The target was a DUF4252 domain-containing protein from an unclassified Nonlabens, and its sequence here may represent only one domain. The binding site was a stretch of strands rich in acidic and aromatic side chains, bordered by helices and loops.

Target sequence: MKNLKIIGRLAFLLVSVLNAQSQITHTSEKYHIQFTTTQDIAVYETESDRVLGFENDDFAIDIEVFELSEVNSSYLDDLKKTTRSIASQLSLRDVQQAIPLSNLTSGYYVRATDIDGEDVIPVFVGVIHNKSKQLIYEITVYCYDLDLGKGRKTIESFRLME

Starting design, an 82-residue minibinder: REDRERNKDNRKRRKRKRSRLYRRLRRQYKLLERMLIRLLALKSNKSDGGRPGGSSAIIIRLFKRLRKFFKKYKRYYRRRRR

Computed backbone of the complex, before any changes:
């Protein structure tokens, strides 16, 4: 009886540890946003303190943060259209229909493609509006390993913080 | 079989590691172009009562960002020629 309860608790703890290690949370308290990945990804130095950059050999995530006052007044009028337009302005091809970020009150993403010679790279482009902080996030996820499922889970994992 | 898949992934990572700087510079260039477009759209809406300090600050950040990018690009280009 005693050993069975101990084994059950150890199995529960092992499952809990494995579940925690299957998702790695990346948090910016300064910019009030977080996201998760299923593998390690390194922070890299970008050209601007307003751009948070993460990359490994398999995929890359860039988050550009700016205040609502830094965008034109029509930016939020049609956030679906804005999200698709951003993908086009990043010189991406095959820009698909905008999909709402269901865990957020104001956010969309599209799937598109970066064609670099023979390299055909799926890219998820997201736009999130943080109304309470008056911030806008423009996010890209480049799927160099062609893993669309991982890329989609990554862009869908974005959350706003208080 | 998993060992073969792991070895295949390792070879891909070695190639991607060497090309990682190229991919990074390409992404950063696209972000710079997007920032320029965003700034131009903001200037065309100045009659909306946009703050002068806001536009000026964005222009200064753009120039600083361009300067850093061109320094890295010149190093990358010189190394490729070798």
């Amino acid at each position: 009886m005693k050993n069975l309860k101990i084994i059950g608790r150890l199995a529960f703890l092992l499952v809990s540890v494995l579940n925690a290690q299957s998702q790695i949370t990346h948090t910016s308290e300064k910019y009030h946003i977080q996201f998760t990945t299923t593998q390690d990804i390194a922070v890299y130095e970008t050209e601007s303190d307003r751009v948070l950059g993460f990359e490994n050999d398999d995929f890359a995530i860039d988050i550009e943060v700016f205040e609502l006052s830094e965008v034109n007044s029509s930016y939020l009028d049609d956030l679906k259209k804005t999200t698709r337009s951003i993908a086009s302005q990043l010189s991406l091809r095959d820009v698909q229909q905008a999909i709402p970020l269901s865990n957020l009150t104001s956010g969309y993403y599209v799937r598109a493609t970066d064609i670099d010679g023979e390299d055909v790279i799926p890219v998820f482009v997201g736009v999130i509006h943080n109304k309470s902080k008056q911030l806008i996030y423009e996010i890209t996820v480049y799927c160099y390993d062609l893993d669309l499922g991982k890329g989609r889970k990554t862009i869908e994992s974005f959350r706003l913080m208080e | 079989r998993e060992d073969r898949e792991r070895n295949k992934d390792n070879r891909k990572r070695r190639k991607r590691k060497r090309s990682r700087l190229y991919r990074r510079l390409r992404r950063q260039y696209k972000l710079l172009e997007r920032m320029l477009i965003r700034l131009l759209a903001l200037k065309s809406n100045k009659s909306d009562g946009g703050r002068p300090g806001g536009s000026s600050a964005i222009i200064i950040r753009l120039f600083k960002r361009l300067r850093k990018f061109f320094k890295k690009y010149k190093r990358y280009y010189r190394r490729r020629r070798r």

The starting binder met the target through its first helix, largely with positively charged side chains. All structures and outcomes below were computed, not measured in an experiment.

The first mutant combined Arg23Tyr, Arg24Asn and Arg61Gln, and predicted binding was essentially unchanged. On the first helix, position 23 exchanged a hydrogen bond to the backbone of target Asp57 for one to Asp119, while position 24 went from a salt bridge with target Glu55 to a hydrogen bond. Position 61, on the second helix, had no lasting contact in either form. The starting design was retained.

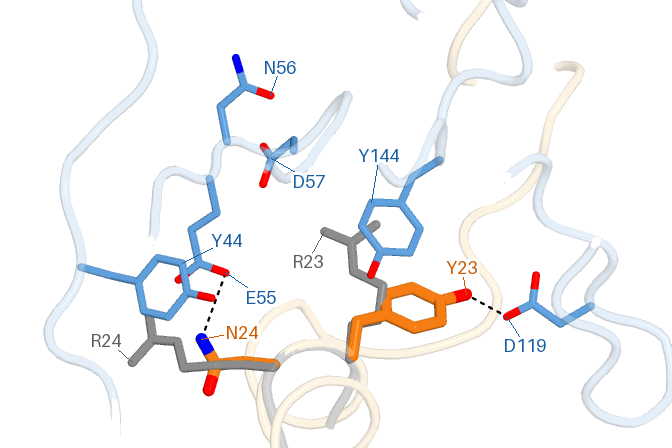
Arg23Tyr and Arg24Asn near target Tyr44, Glu55, Asp57, Asp119 and Tyr144, with old side chains gray, new ones orange and target residues blue. The close-ups each come from a single predicted structure, whose polar contacts are dashed; the text goes by what most predictions agree on, which may be fewer bonds.

Arg23His alone scored about level with the starting design and was set aside. Histidine still lay against target Tyr144 but lost the hydrogen bond to the Asp57 backbone, suggesting that this bond contributed little.

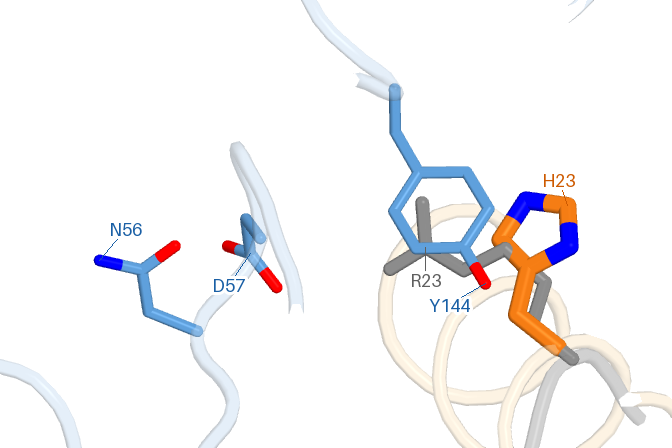
Arg23His beside target Asn56, Asp57 and Tyr144.

Together, Arg38Met, Asn45Glu and Leu62Tyr improved predicted binding. On the first helix, Met38 gave up arginine's salt bridges with target Glu64 and Glu138 but stayed against the hydrophobic Phe66 and Val71. Further along, Glu45 kept the contact with target Asn72 and added hydrogen bonds to the side chain and backbone of Ser73. Tyr62, on the second helix, made no persistent contact. The credit could not be divided from this mutant alone, and all three mutations were carried forward as the best design so far.

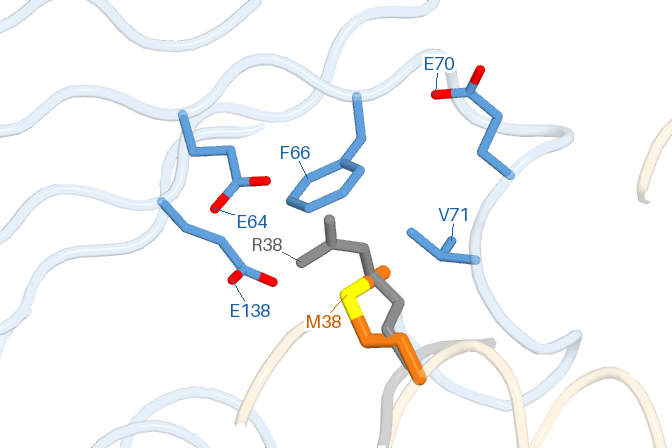
Arg38Met among target Glu64, Phe66, Val71 and Glu138.

Arg20Lys made no appreciable difference to predicted binding and was not kept. At this first-helix position, lysine preserved the salt bridge with target Asp57, and losing contact with Glu55 and Asn56 had no evident cost.

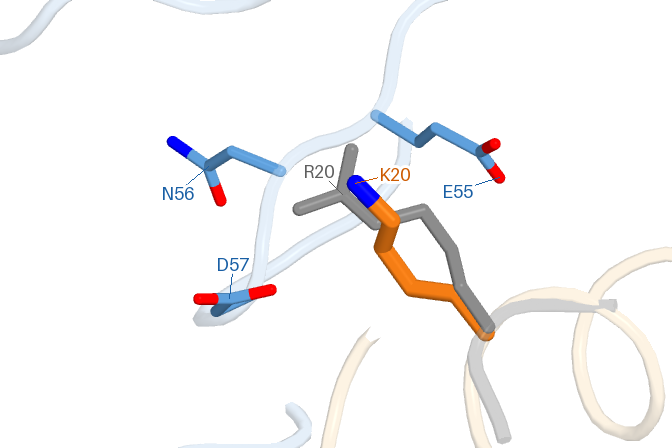
Arg20Lys beside target Glu55, Asn56 and Asp57.

A mutant carrying Lys30Ala, Leu31Lys and Ala41Glu, all on the first helix, was much less likely to bind, by the model. The binder adopted a different placement, with Ala30 against target Gln89 and without lysine's salt bridge to Asp114 or hydrogen bond to the Leu90 backbone. Position 31 moved from touching target Asp62 to a salt bridge with Glu64, while position 41 remained at the fringe. Any of the three could have contributed, and all were discarded.

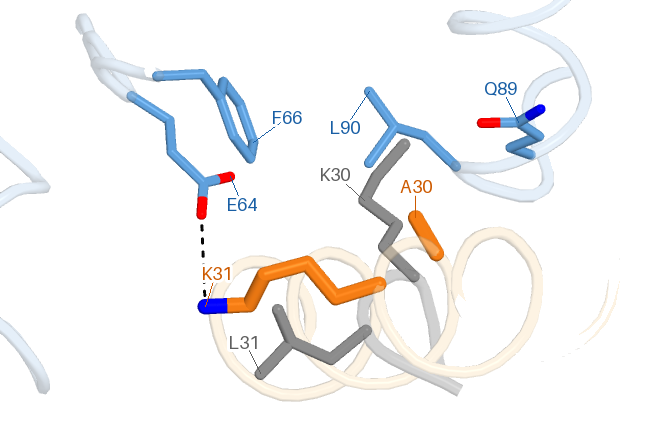
Lys30Ala and Leu31Lys near target Glu64, Phe66, Gln89 and Leu90, with the old binder superimposed on the new placement.

The combination of Arg23Val, Ile37Tyr and Glu45Tyr scored below the best design so far and was dropped. Val23 lay against target Ile121 and Tyr144 without the bond to Asp57, and Tyr37 met target Gln89 as isoleucine had. Tyr45 lost glutamate's contacts with target Asn72 and Ser73. Those missing interactions offered a plausible explanation, but the binder also shifted, and no mutation was isolated.

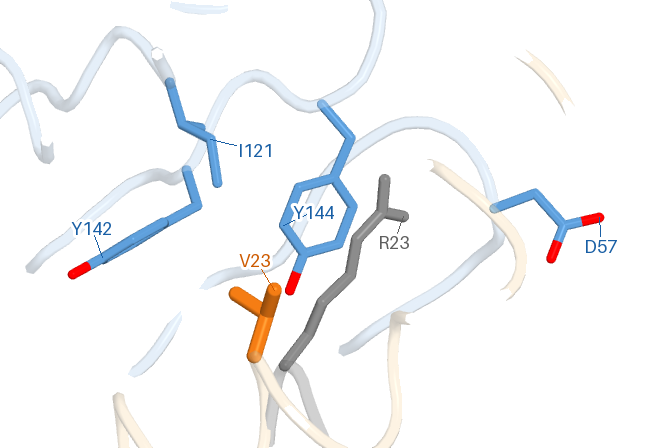
Arg23Val near target Asp57, Ile121, Tyr142 and Tyr144.

Ile58Lys, on the second helix, reduced predicted binding. Isoleucine had rested against target Glu70, whereas lysine found no stable partner, and binder Gln28 lost its hydrogen bond to target Glu47. A positive charge near an acidic residue thus did not guarantee a salt bridge, and Ile58 stayed.

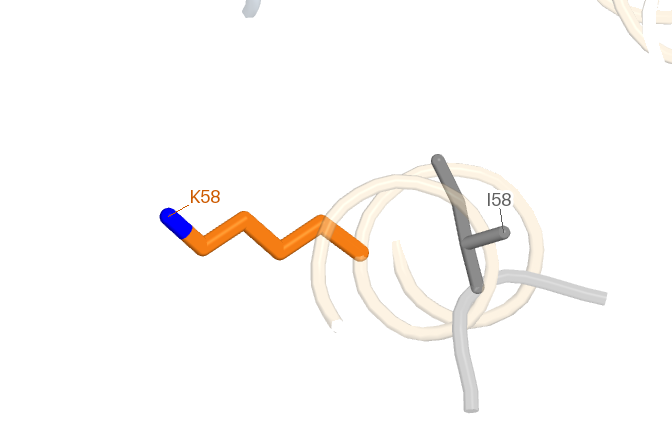
Ile58Lys with the old binder superimposed on the new placement and no target residue near enough to draw.

The calculation was roughly indifferent to Ile37Leu, which was not adopted. These side chains are alike in size and hydrophobicity, and each reached from the first helix to target Gln89.

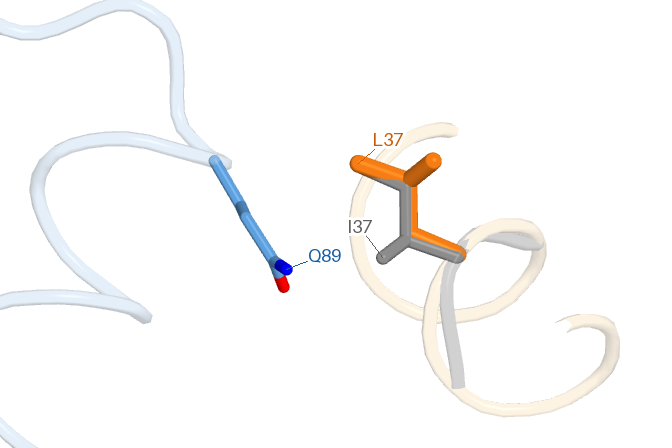
Ile37Leu beside target Gln89.

Arg20Val was favored by the calculation and joined the best design so far. Valine kept the contact with target Glu55 while giving up Asn56 and the salt bridge with Asp57. Since lysine had preserved that bridge without benefit, a positive charge seemed unnecessary here, although the contacts did not explain why valine did better.

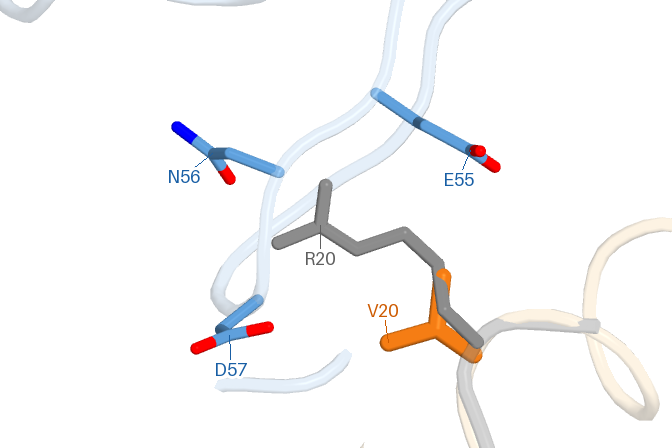
Arg20Val beside target Glu55, Asn56 and Asp57.

With Phe69Glu, predicted binding fell sharply, and the mutation was rejected. Either side chain at this second-helix position only grazed target Glu47, but in the mutant, binder Ile58 and Arg61 lost their contacts with target Glu70. Repulsion between the new glutamate and the acidic surface may have unsettled the helix.

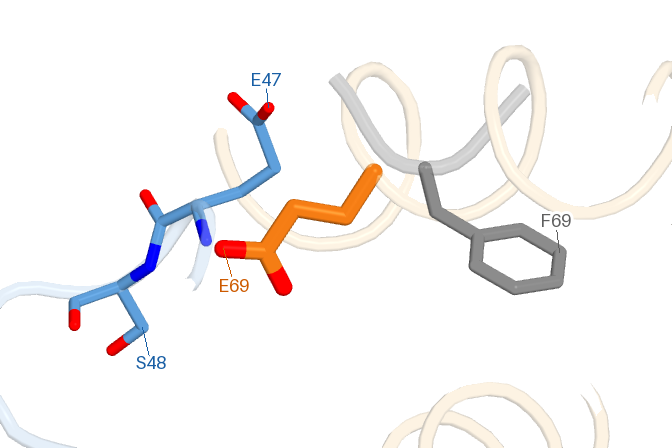
Phe69Glu near target Glu47 and Ser48.

Lys30Ala on its own was strongly disfavored by the calculation. Lysine had touched target Leu90, hydrogen-bonded to its backbone and paired with Asp114. With alanine, the binder could not be placed reliably at all. Lys30 therefore appeared to be an anchor and was retained; its removal could also have accounted for the earlier triple mutant containing Lys30Ala.

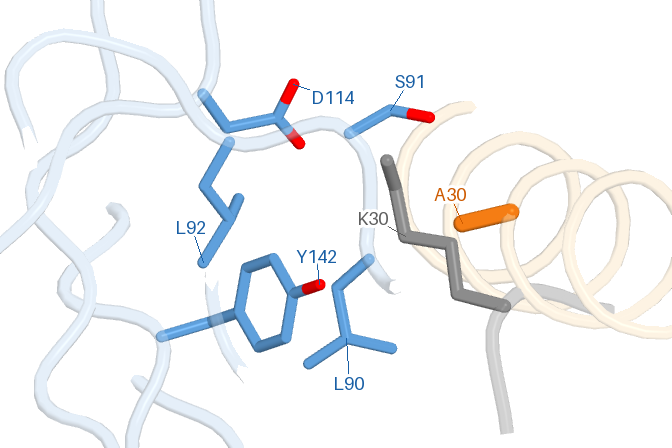
Lys30Ala among target Leu90, Ser91, Leu92, Asp114 and Tyr142.

Met35Lys, Ile37Leu and Phe69Glu together were expected to hurt binding, and none was kept. On the first helix, Lys35 formed a salt bridge with target Glu64, which methionine had only brushed, and Leu37 stayed against target Gln89. Glu69 had no stable contact, and binder Ile58 again lost target Glu70. The penalty was smaller than for Phe69Glu alone, perhaps because of the Lys35 bridge or a new one between binder Arg65 and target Glu47.

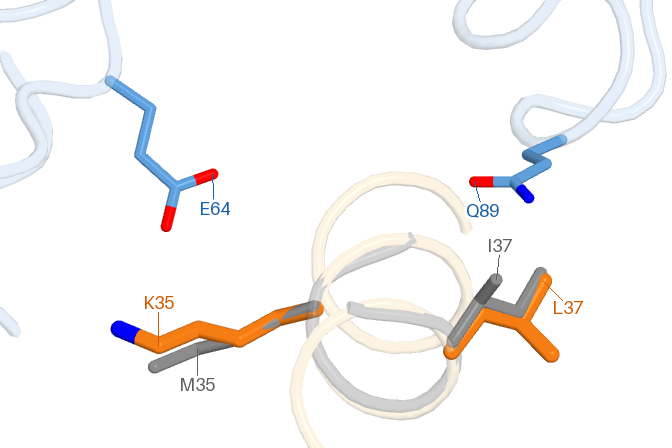
Met35Lys and Ile37Leu near target Glu64 and Gln89.

Met38Arg, a return to the starting residue, scored below the best design so far. Arginine regained its salt bridges with target Glu64 and Glu138 and still touched Phe66 and Val71, but it brought positive charge close to target Arg50. Binder Ile58 and Arg61 also lost hold of target Glu70. This isolated a contribution from Met38, which stayed, and suggested that uncharged packing suited the spot better than ion pairs accompanied by repulsion.

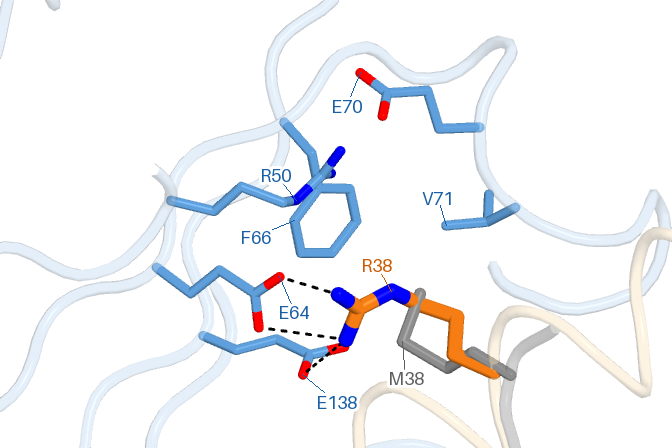
Met38Arg among target Arg50, Glu64, Phe66, Val71 and Glu138.

Ser47Arg left predicted binding about where it was and was not carried forward. Neither side chain, late in the first helix, engaged the target consistently.

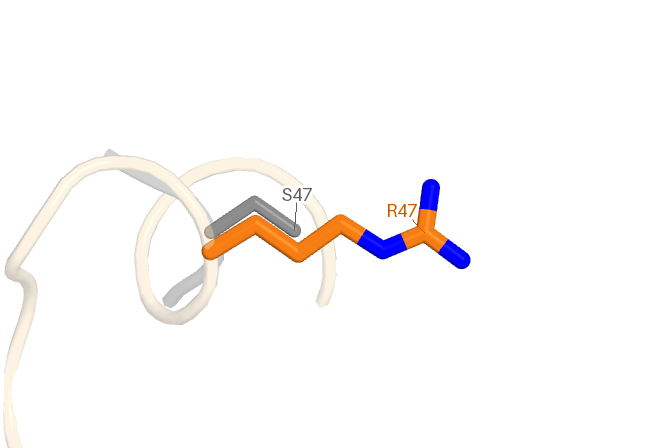
Ser47Arg, with no target residue near enough to draw.

Arg61Glu made the design less likely to bind, by the model, so arginine remained. Glutamate replaced a like-charge encounter with target Arg50 by a salt bridge and hydrogen-bonded to Ser48, but gave up the bridge to Glu70. That link may have mattered more in this design. The earlier, neutral mutant containing Arg61Gln had been made before position 61 engaged the target.

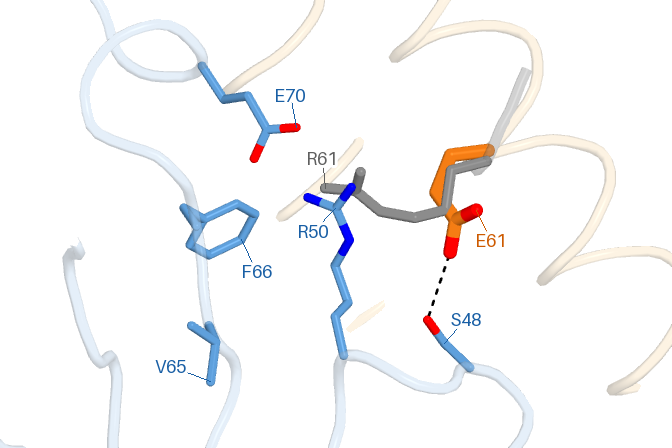
Arg61Glu near target Ser48, Arg50, Phe66 and Glu70.

The best design overall carried Arg20Val, Arg38Met, Asn45Glu and Leu62Tyr. Its predicted binding was improved over the start, and its interface was modelled with confidence.

Final design: REDRERNKDNRKRRKRKRSVLYRRLRRQYKLLERMLIMLLALKSEKSDGGRPGGSSAIIIRYFKRLRKFFKKYKRYYRRRRR

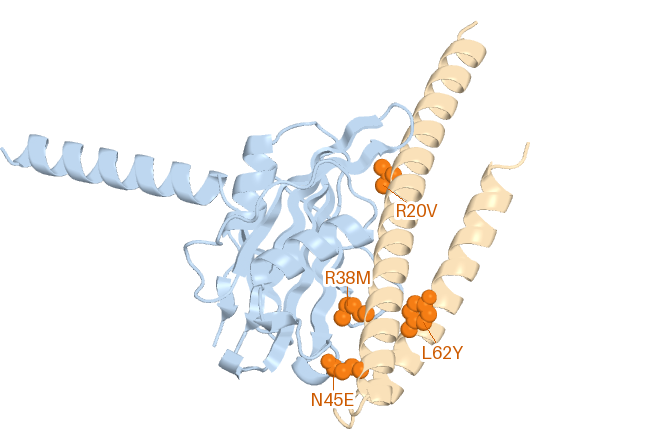
The final complex, with the target pale blue, the binder pale orange and side chains that differ from the start as orange spheres.

Against this target, the predictions favored a positively charged first helix laid along the acidic strands. Binder Lys30, reaching target Asp114 and the Leu90 backbone, had the clearest support. Binder Arg26, Arg27 and Arg34 also formed salt bridges, though they were never varied. Positive charge was not preferred everywhere: methionine was favored at position 38, against target Phe66 and Val71, and valine at position 20. Binder Glu45 offered hydrogen bonds to target Ser73, although its benefit was never isolated, while positions 23, 37 and 47 tolerated the single mutations tried.

On the second helix, the predictions favored keeping Ile58 and Arg61 by target Glu70, along with the hydrophobic Phe69. The changes to avoid were trimming Lys30 to alanine, placing glutamate at 61 or 69, and putting positive charge at 38 or 58. A newly modelled salt bridge was not, by itself, a sign of a better design.